Side-chain edits in a minibinder against an Ignavibacteriota sorting domain

The site poses a problem of mixed chemistry: nonpolar side chains, spread over several strands and a loop, lie among positively charged lysines and arginines. A binder has to displace water from this surface without leaving charges or backbone polar groups short of partners. The target is a secretion system C-terminal sorting domain-containing protein from Ignavibacteriota, and the sequence shown may be one domain of it. All structures and effects reported here come from a structural model, so they are plausible predictions that no measurement has confirmed.

Target sequence: METWPLRQSDITGVKEIDGLIPSQYTLEQNYPNPFNPSTTIRYSIPVESKVSLKIFDMLGREVAELVNQNQASGNYEAKFDASRLASGIYFYRLETSGTSISKKMMLLK

Starting binder, 69 residues: SDLLELLRRQREMKPFFEGFFKSELEEYKKNGNPEELQEAMKEYEEFKKAWEEFEKEAAKAAKKKKKKD

This is the structural model for those sequences.
């Protein structure tokens, strides 16, 4: 069960991985991929930013919001539980004032 | 209405995702193995088919709304 309660910064389903300061925004390929029903998305924030991390289906419909908060510089990990979604291709998008990065992932139930 | 706004927002995302597929295909054509390329081609075909079906359903909804007027 990978459900995390929300309400705290640097939070629920989202963790700072280490104390190293990244030099740029990054968005990594989820792991595992394909996944069932849970996967982990790692990303990096080089300066304090308002961060959005959202999941979309192939038709551009938002199906989840994993992150929507200010985050300090750091390396982060967000867990995604897709137990209520159908198998298929999904996109995840990291968006800040300084960047917009997208990647795709495969839910294979 | 709410349906039309939803369709507009979804259509705004399409070129974003389509660009990703095309860029991935170009990379695999040059640097990927045949299995990676074939997988990427399949995924792009699925994306195109999903959007084709979406637009057919959206056209049906628009026709139904027009008839009701």
């Amino acid at each position: 069960m990978e459900t995390w309660p929300l309400r705290q910064s640097d939070i629920t389903g989202v963790k700072e991985i280490d104390g190293l300061i990244p030099s740029q925004y990054t968005l990594e390929q989820n792991y595992p991929n394909p996944f069932n029903p849970s996967t982990t998305i790692r990303y990096s924030i080089p300066v304090e930013s308002k961060v959005s991390l959202k999941i979309f289906d192939m038709l551009g419909r938002e199906v989840a919001e994993l992150v929507n908060q200010n985050q300090a510089s750091g390396n982060y990990e967000a867990k995604f539980d897709a137990s209520r979604l159908a198998s298929g291709i999904y996109f995840y998008r990291l968006e800040t004032s300084g960047t917009s990065i997208s990647k795709k992932m495969m839910l294979l139930k | 209405s709410d349906l039309l706004e939803l369709l507009r927002r979804q259509r705004e995302m399409k070129p974003f995702f389509e660009g990703f597929f095309k860029s991935e295909l170009e990379e695999y054509k040059k640097n990927g193995n045949p299995e990676e390329l074939q997988e990427a081609m399949k995924e792009y075909e699925e994306f195109k088919k999903a959007w084709e079906e979406f637009e057919k359903e959206a056209a049906k909804a628009a026709k139904k709304k027009k008839k009701k007027d």

The binder meets the target with two helices. On helix 1, Q10, M13 and F17 lie over the target stretch from F56 to R61, while F20, F21 and E24 face the strands around target F91 and K104. On helix 2, E43 also reaches the strands, and F47, W51 and F54 meet the target loop at M58 and L59. Each mutant is compared with the parent, meaning the best design up to that point.

Mutant 1. F47I is predicted to bind more weakly than the parent. Binder F47, on helix 2, rests against M58 in the target loop, whereas the mutant has no reliable placement on the target. Isoleucine is still nonpolar, so the loss may reflect shape: a short, branched side chain offers methionine less surface than an aromatic face does. F47 stays.

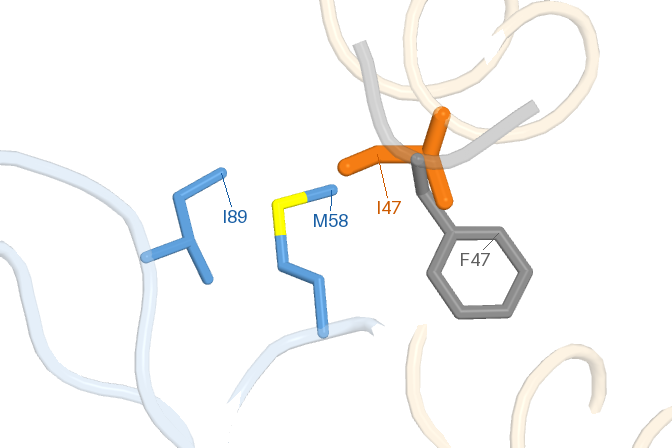
F47I is laid onto the parent's pose near target M58 and I89, with the old side chain in gray, the new one in orange and the target residues in blue. Dashes in these pictures mark polar contacts in a single prediction; the text follows the consensus of the predictions, so the two can differ.

Mutant 2. For W51I, the predicted effect is negative. In the parent, this helix 2 tryptophan forms a hydrogen bond to the backbone of target M58 and lies against target L59. The mutant's binding geometry is uncertain, but isoleucine has neither the indole NH nor the broad ring, and either loss could matter. The edit is dropped.

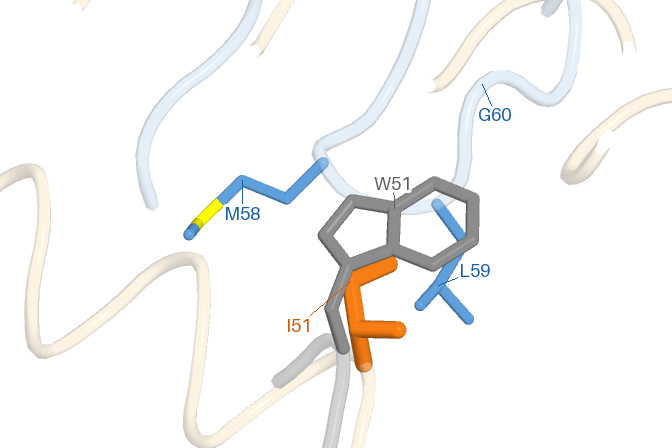
W51I is shown beside target M58, L59 and G60.

Mutant 3. F17P scores below the parent. From helix 1, binder F17 contacts target F56, G60 and F91, a largely aromatic patch. Proline lacks a backbone NH and tends to bend a helix, so it probably disturbs the scaffold as well as the packing. The model settles on no clear bound arrangement, and F17 is retained.

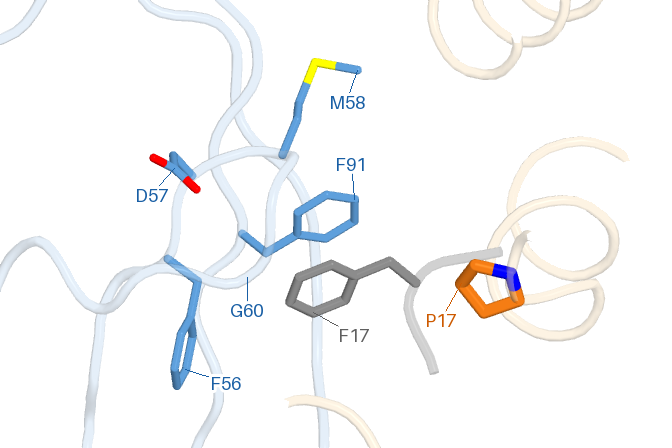
F17P is overlaid on the parent's pose, with target F56, D57, M58, G60 and F91.

Mutant 4. F47E comes out far behind in the prediction. The ring that meets target M58 gives way to a carboxylate, and no trustworthy contacts can be assigned to the mutant. The penalty is larger than for isoleucine, which suggests that removing water from a charge beside methionine adds to the cost of losing the ring. The parent is unchanged.

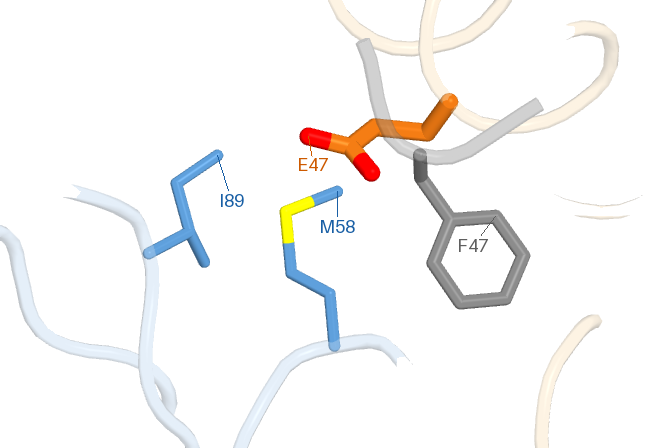
F47E is superimposed on the parent's pose next to target M58 and I89.

Mutant 5. With Q10Y, the binder is predicted to bind more weakly. Its helix 1 glutamine makes a hydrogen bond to the backbone of target L59 and touches target R61. Where tyrosine would sit is unresolved. Although its hydroxyl can form hydrogen bonds, the rigid ring may be unable to present that group where the flexible amide reaches. Q10 is kept.

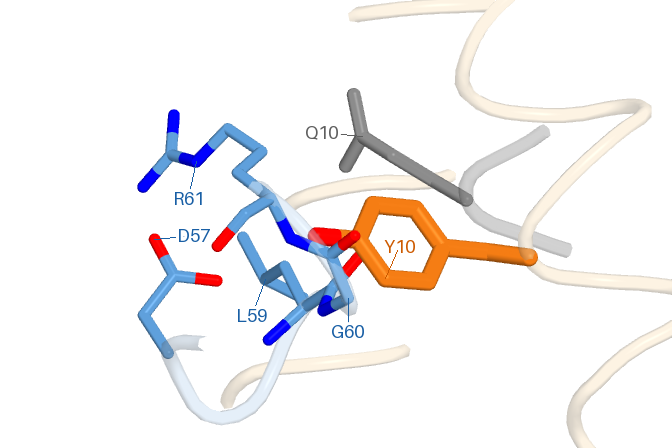
Q10Y is placed on the parent's pose among target D57, L59, G60 and R61.

Mutant 6. The predicted effect of F17R is strongly negative. The parent's contacts with target F56, G60 and F91 have no dependable counterpart in the mutant. Arginine would bring a charge onto a nonpolar patch of an already basic surface, a likely source of the penalty. The edit is not carried forward.

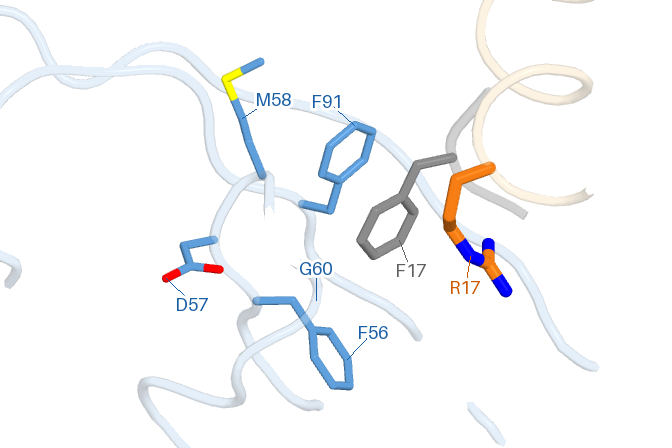
F17R is laid onto the parent's pose beside target F56, D57, M58, G60 and F91.

Mutant 7. F21Y comes out behind in the prediction. Binder F21, on helix 1, sits against target F91 and K104, and the edit adds only a hydroxyl. The mutant cannot be positioned with confidence, but the result suggests that extra length or polarity is poorly accommodated here. F21 remains.

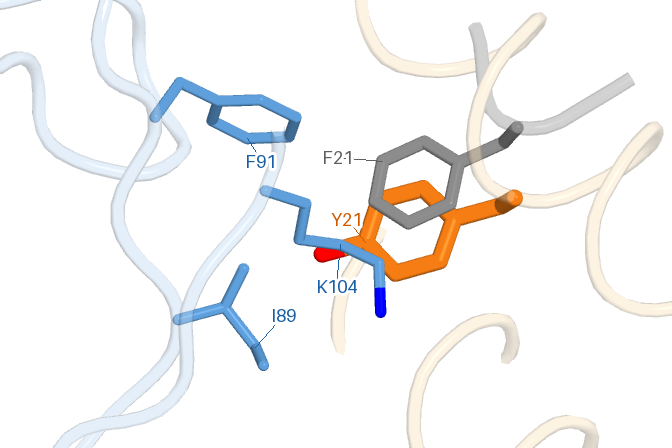
F21Y appears with target I89, F91 and K104.

Mutant 8. F21R scores far below the parent. The edit replaces a nonpolar neighbour of target F91 and K104 with a positive charge, and the modelled complex becomes unreliable. Repulsion from the lysine, added to lost packing, could explain why arginine fares worse than tyrosine. The mutant is set aside.

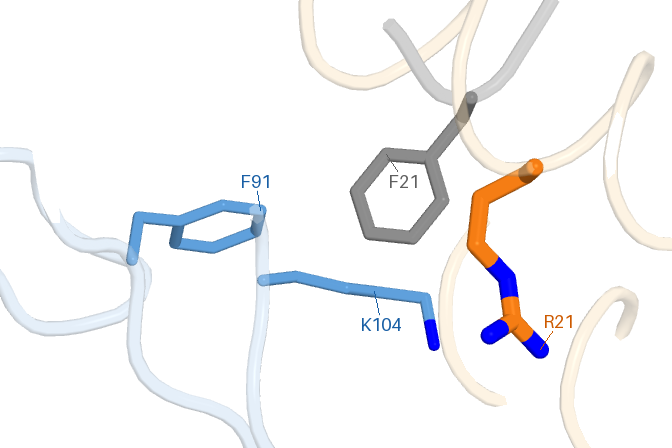
F21R is shown next to target F91 and K104.

Mutant 9. E43Y is predicted to bind more weakly. Binder E43, on helix 2, lies along target I89 and M106 and forms a salt bridge with target K104. The mutant's contacts are undetermined. A bulky ring plausibly fits this space less well and is a poorer partner for the lysine. The starting design is still the parent.

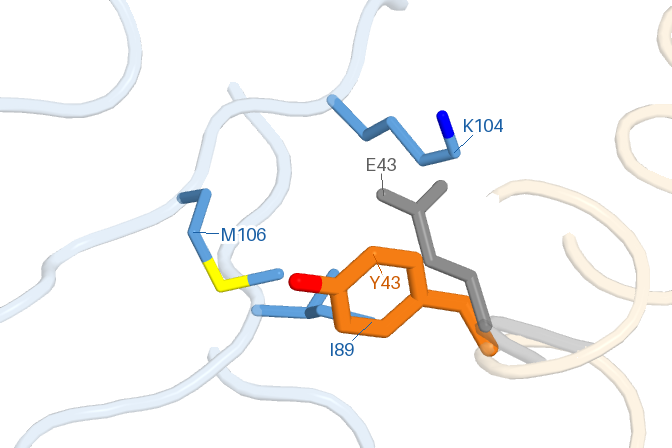
E43Y is overlaid on the parent's pose near target I89, K104 and M106.

Mutant 10. F20I comes out far ahead in the prediction. On helix 1, binder F20 contacts target F91, K103 and K104. The new isoleucine keeps F91 and K103 but exchanges K104 for target S102, and elsewhere binder M13 gains a contact with target R93. The smaller side chain may let the helix settle more favorably against the strands. This mutant becomes the parent.

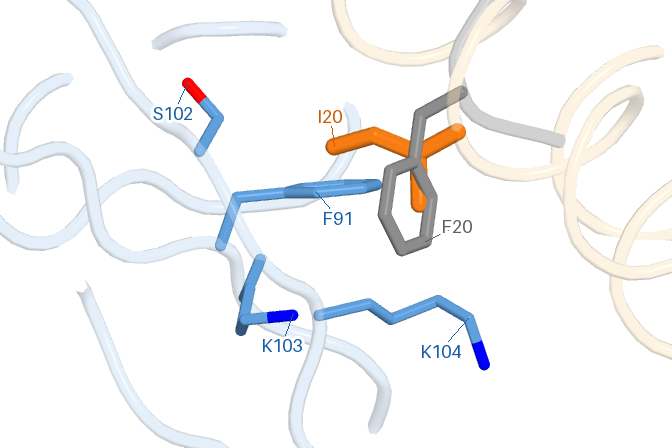
F20I is shown with target F91, S102, K103 and K104.

Mutant 11. F54H scores about level with the new parent. Both phenylalanine and histidine lean on target L59 from helix 2, so a smaller, more polar ring appears sufficient for this contact. With no clear gain, F54 is kept.

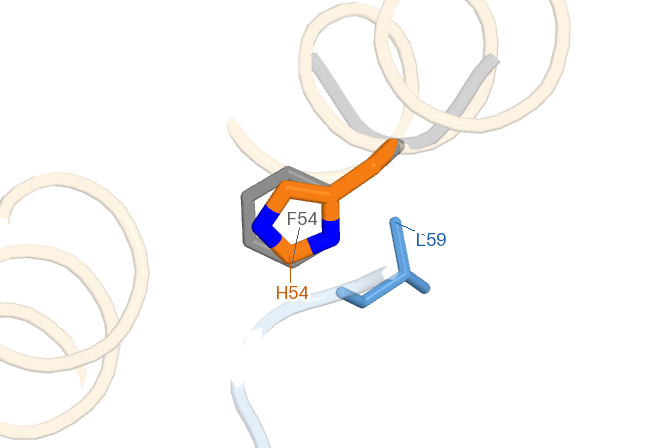
F54H is drawn beside target L59.

Mutant 12. For F17I, the predicted effect is roughly neutral. Isoleucine keeps the contact with target F91 but gives up those with F56 and G60, and binder I20 loses touch with target K103. The contacts do not explain why these losses cost so little. Set beside the proline and arginine results on the earlier parent, this suggests that position 17 needs a nonpolar, helix-compatible residue more than it needs a ring. The parent keeps F17.

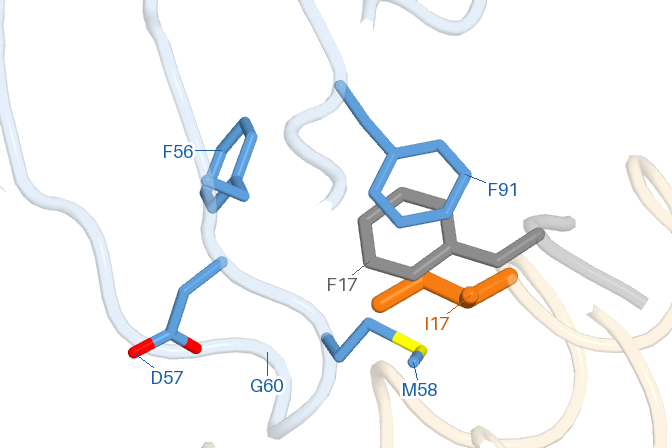
F17I appears among target F56, D57, M58, G60 and F91.

Mutant 13. E24K is predicted to bind far more weakly. In the parent, this helix 1 glutamate forms a salt bridge with target K104, while the mutant finds no convincing position on the target. Reversing the charge probably turns an attraction into a repulsion. E24 stays.

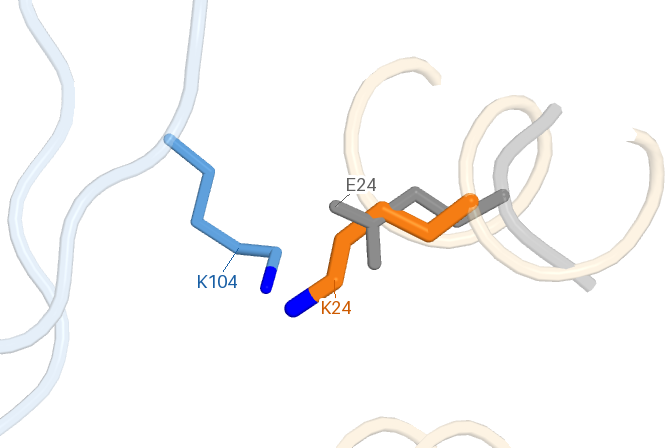
E24K is superimposed on the parent's pose beside target K104.

Mutant 14. E43Q comes out about even in the prediction. Glutamine stays against target I89, loses the contact with M106 and replaces the salt bridge to K104 with a hydrogen bond. A formal negative charge therefore seems dispensable at binder position 43, provided that a similarly shaped side chain can still partner the lysine. E43 is retained.

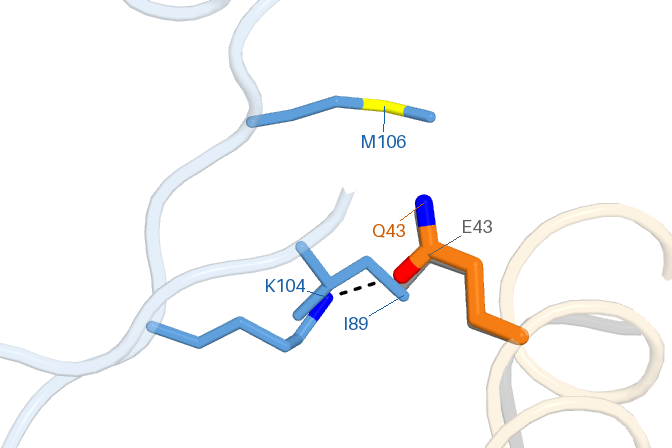
E43Q is shown with target I89, K104 and M106.

Mutant 15. The predicted effect of F54Y is negative. Tyrosine touches target L59 just as phenylalanine and histidine do, so the contacts leave the difference unexplained. Because histidine is tolerated, the added length is a more plausible cause than polarity alone. The edit is discarded.

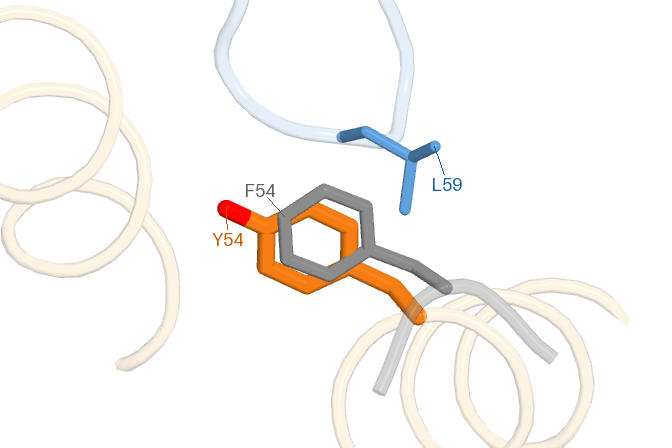
F54Y is shown next to target L59.

Mutant 16. F17Y scores far below the parent. The ring that meets target F56, G60 and F91 gains a hydroxyl, and the model no longer gives a well-defined complex. Since isoleucine is tolerated and arginine is not, a reasonable inference is that this patch has little room for a longer side chain with a polar tip. F17 remains in place.

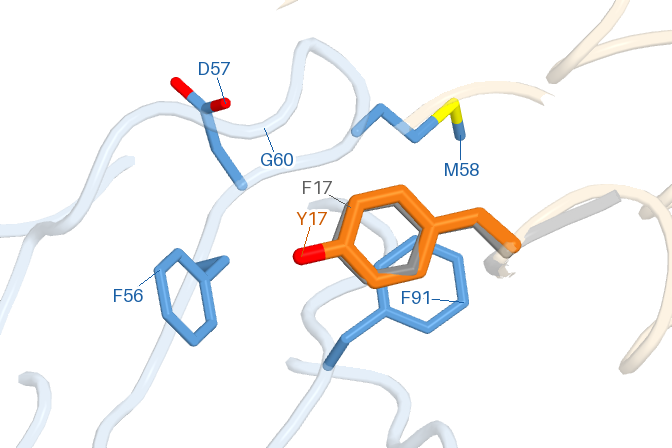
F17Y is drawn with target F56, D57, M58, G60 and F91.

Mutant 17. E43R comes out far behind in the prediction. The glutamate that pairs with target K104, beside I89 and M106, becomes a longer, positively charged residue whose contacts cannot be read reliably. Neutral glutamine costs little, so repulsion from the lysine or added bulk is a likelier cause than loss of the negative charge. The parent is unchanged.

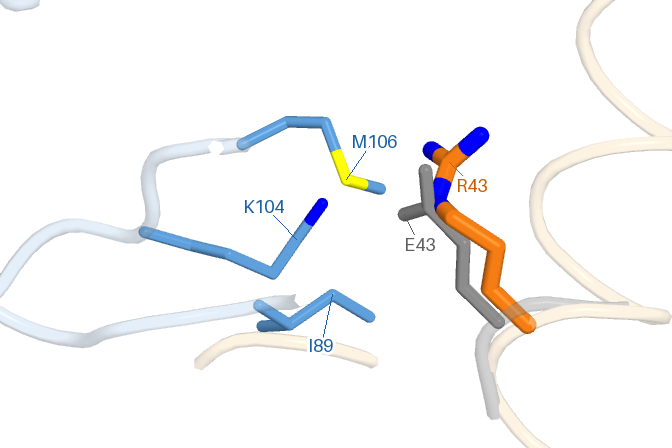
E43R is laid onto the parent's pose near target I89, K104 and M106.

Mutant 18. F21L is predicted to bind more tightly. In the current parent, binder F21 touches target I89, F91 and K104, whereas leucine touches only F91. Elsewhere, binder F16 gains a contact with target R93, and binder E24 now lies against K104 in addition to forming its salt bridge. A compact nonpolar residue may allow helix 1 to seat better, consistent with the penalties for the longer, more polar tyrosine and arginine. The edit is carried forward.

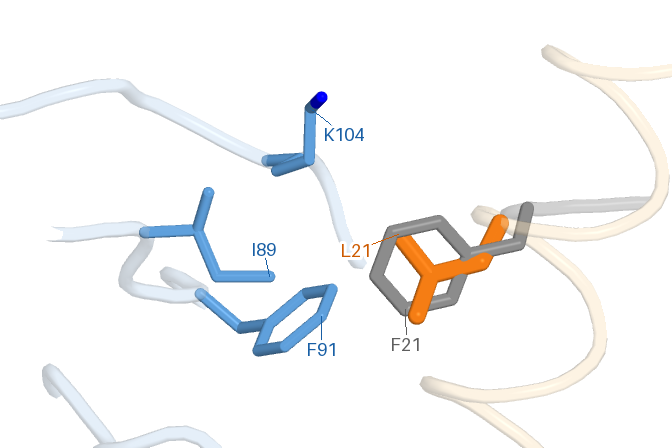
F21L is shown beside target I89, F91 and K104.

The best design combines F20I and F21L. It scores far above the starting binder in the prediction, and its interface is modelled with confidence.

Final binder: SDLLELLRRQREMKPFFEGILKSELEEYKKNGNPEELQEAMKEYEEFKKAWEEFEKEAAKAAKKKKKKD

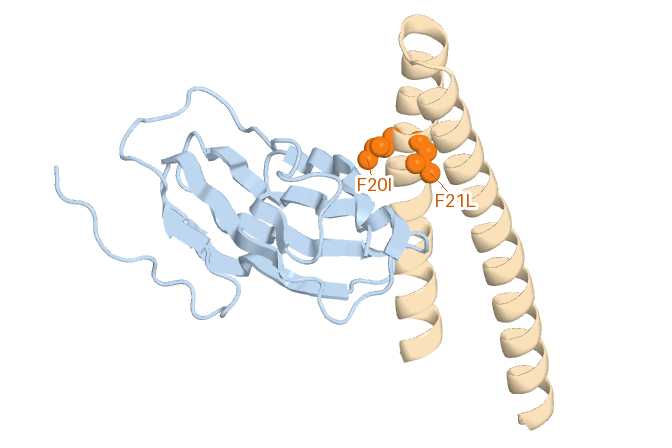
The whole final complex is shown with the target in pale blue, the binder in pale orange and the side chains changed by F20I and F21L as orange spheres.

Against this target, the predictions favor a nonpolar face on helix 1, centred on target F91. Binder positions 20 and 21 do better with isoleucine and leucine, respectively, than with phenylalanine, while position 17 accepts phenylalanine or isoleucine. Tyrosine and arginine are disfavored at both 17 and 21, as is proline at 17. Binder M13 and F16 extend this face to target R93, although neither is tested by an edit.

At the target loop, the predictions favor keeping binder Q10 and W51, which hydrogen-bond to the backbone, and F47, whose ring against target M58 is replaced well by neither isoleucine nor glutamate. Binder position 54 takes phenylalanine or histidine in preference to tyrosine. Around target K104, the favored partners are glutamate at binder position 24 and glutamate or glutamine at 43, where a bulky ring does worse. Positive charge near this lysine is best avoided, since it brings a large predicted penalty at each of binder positions 21, 24 and 43.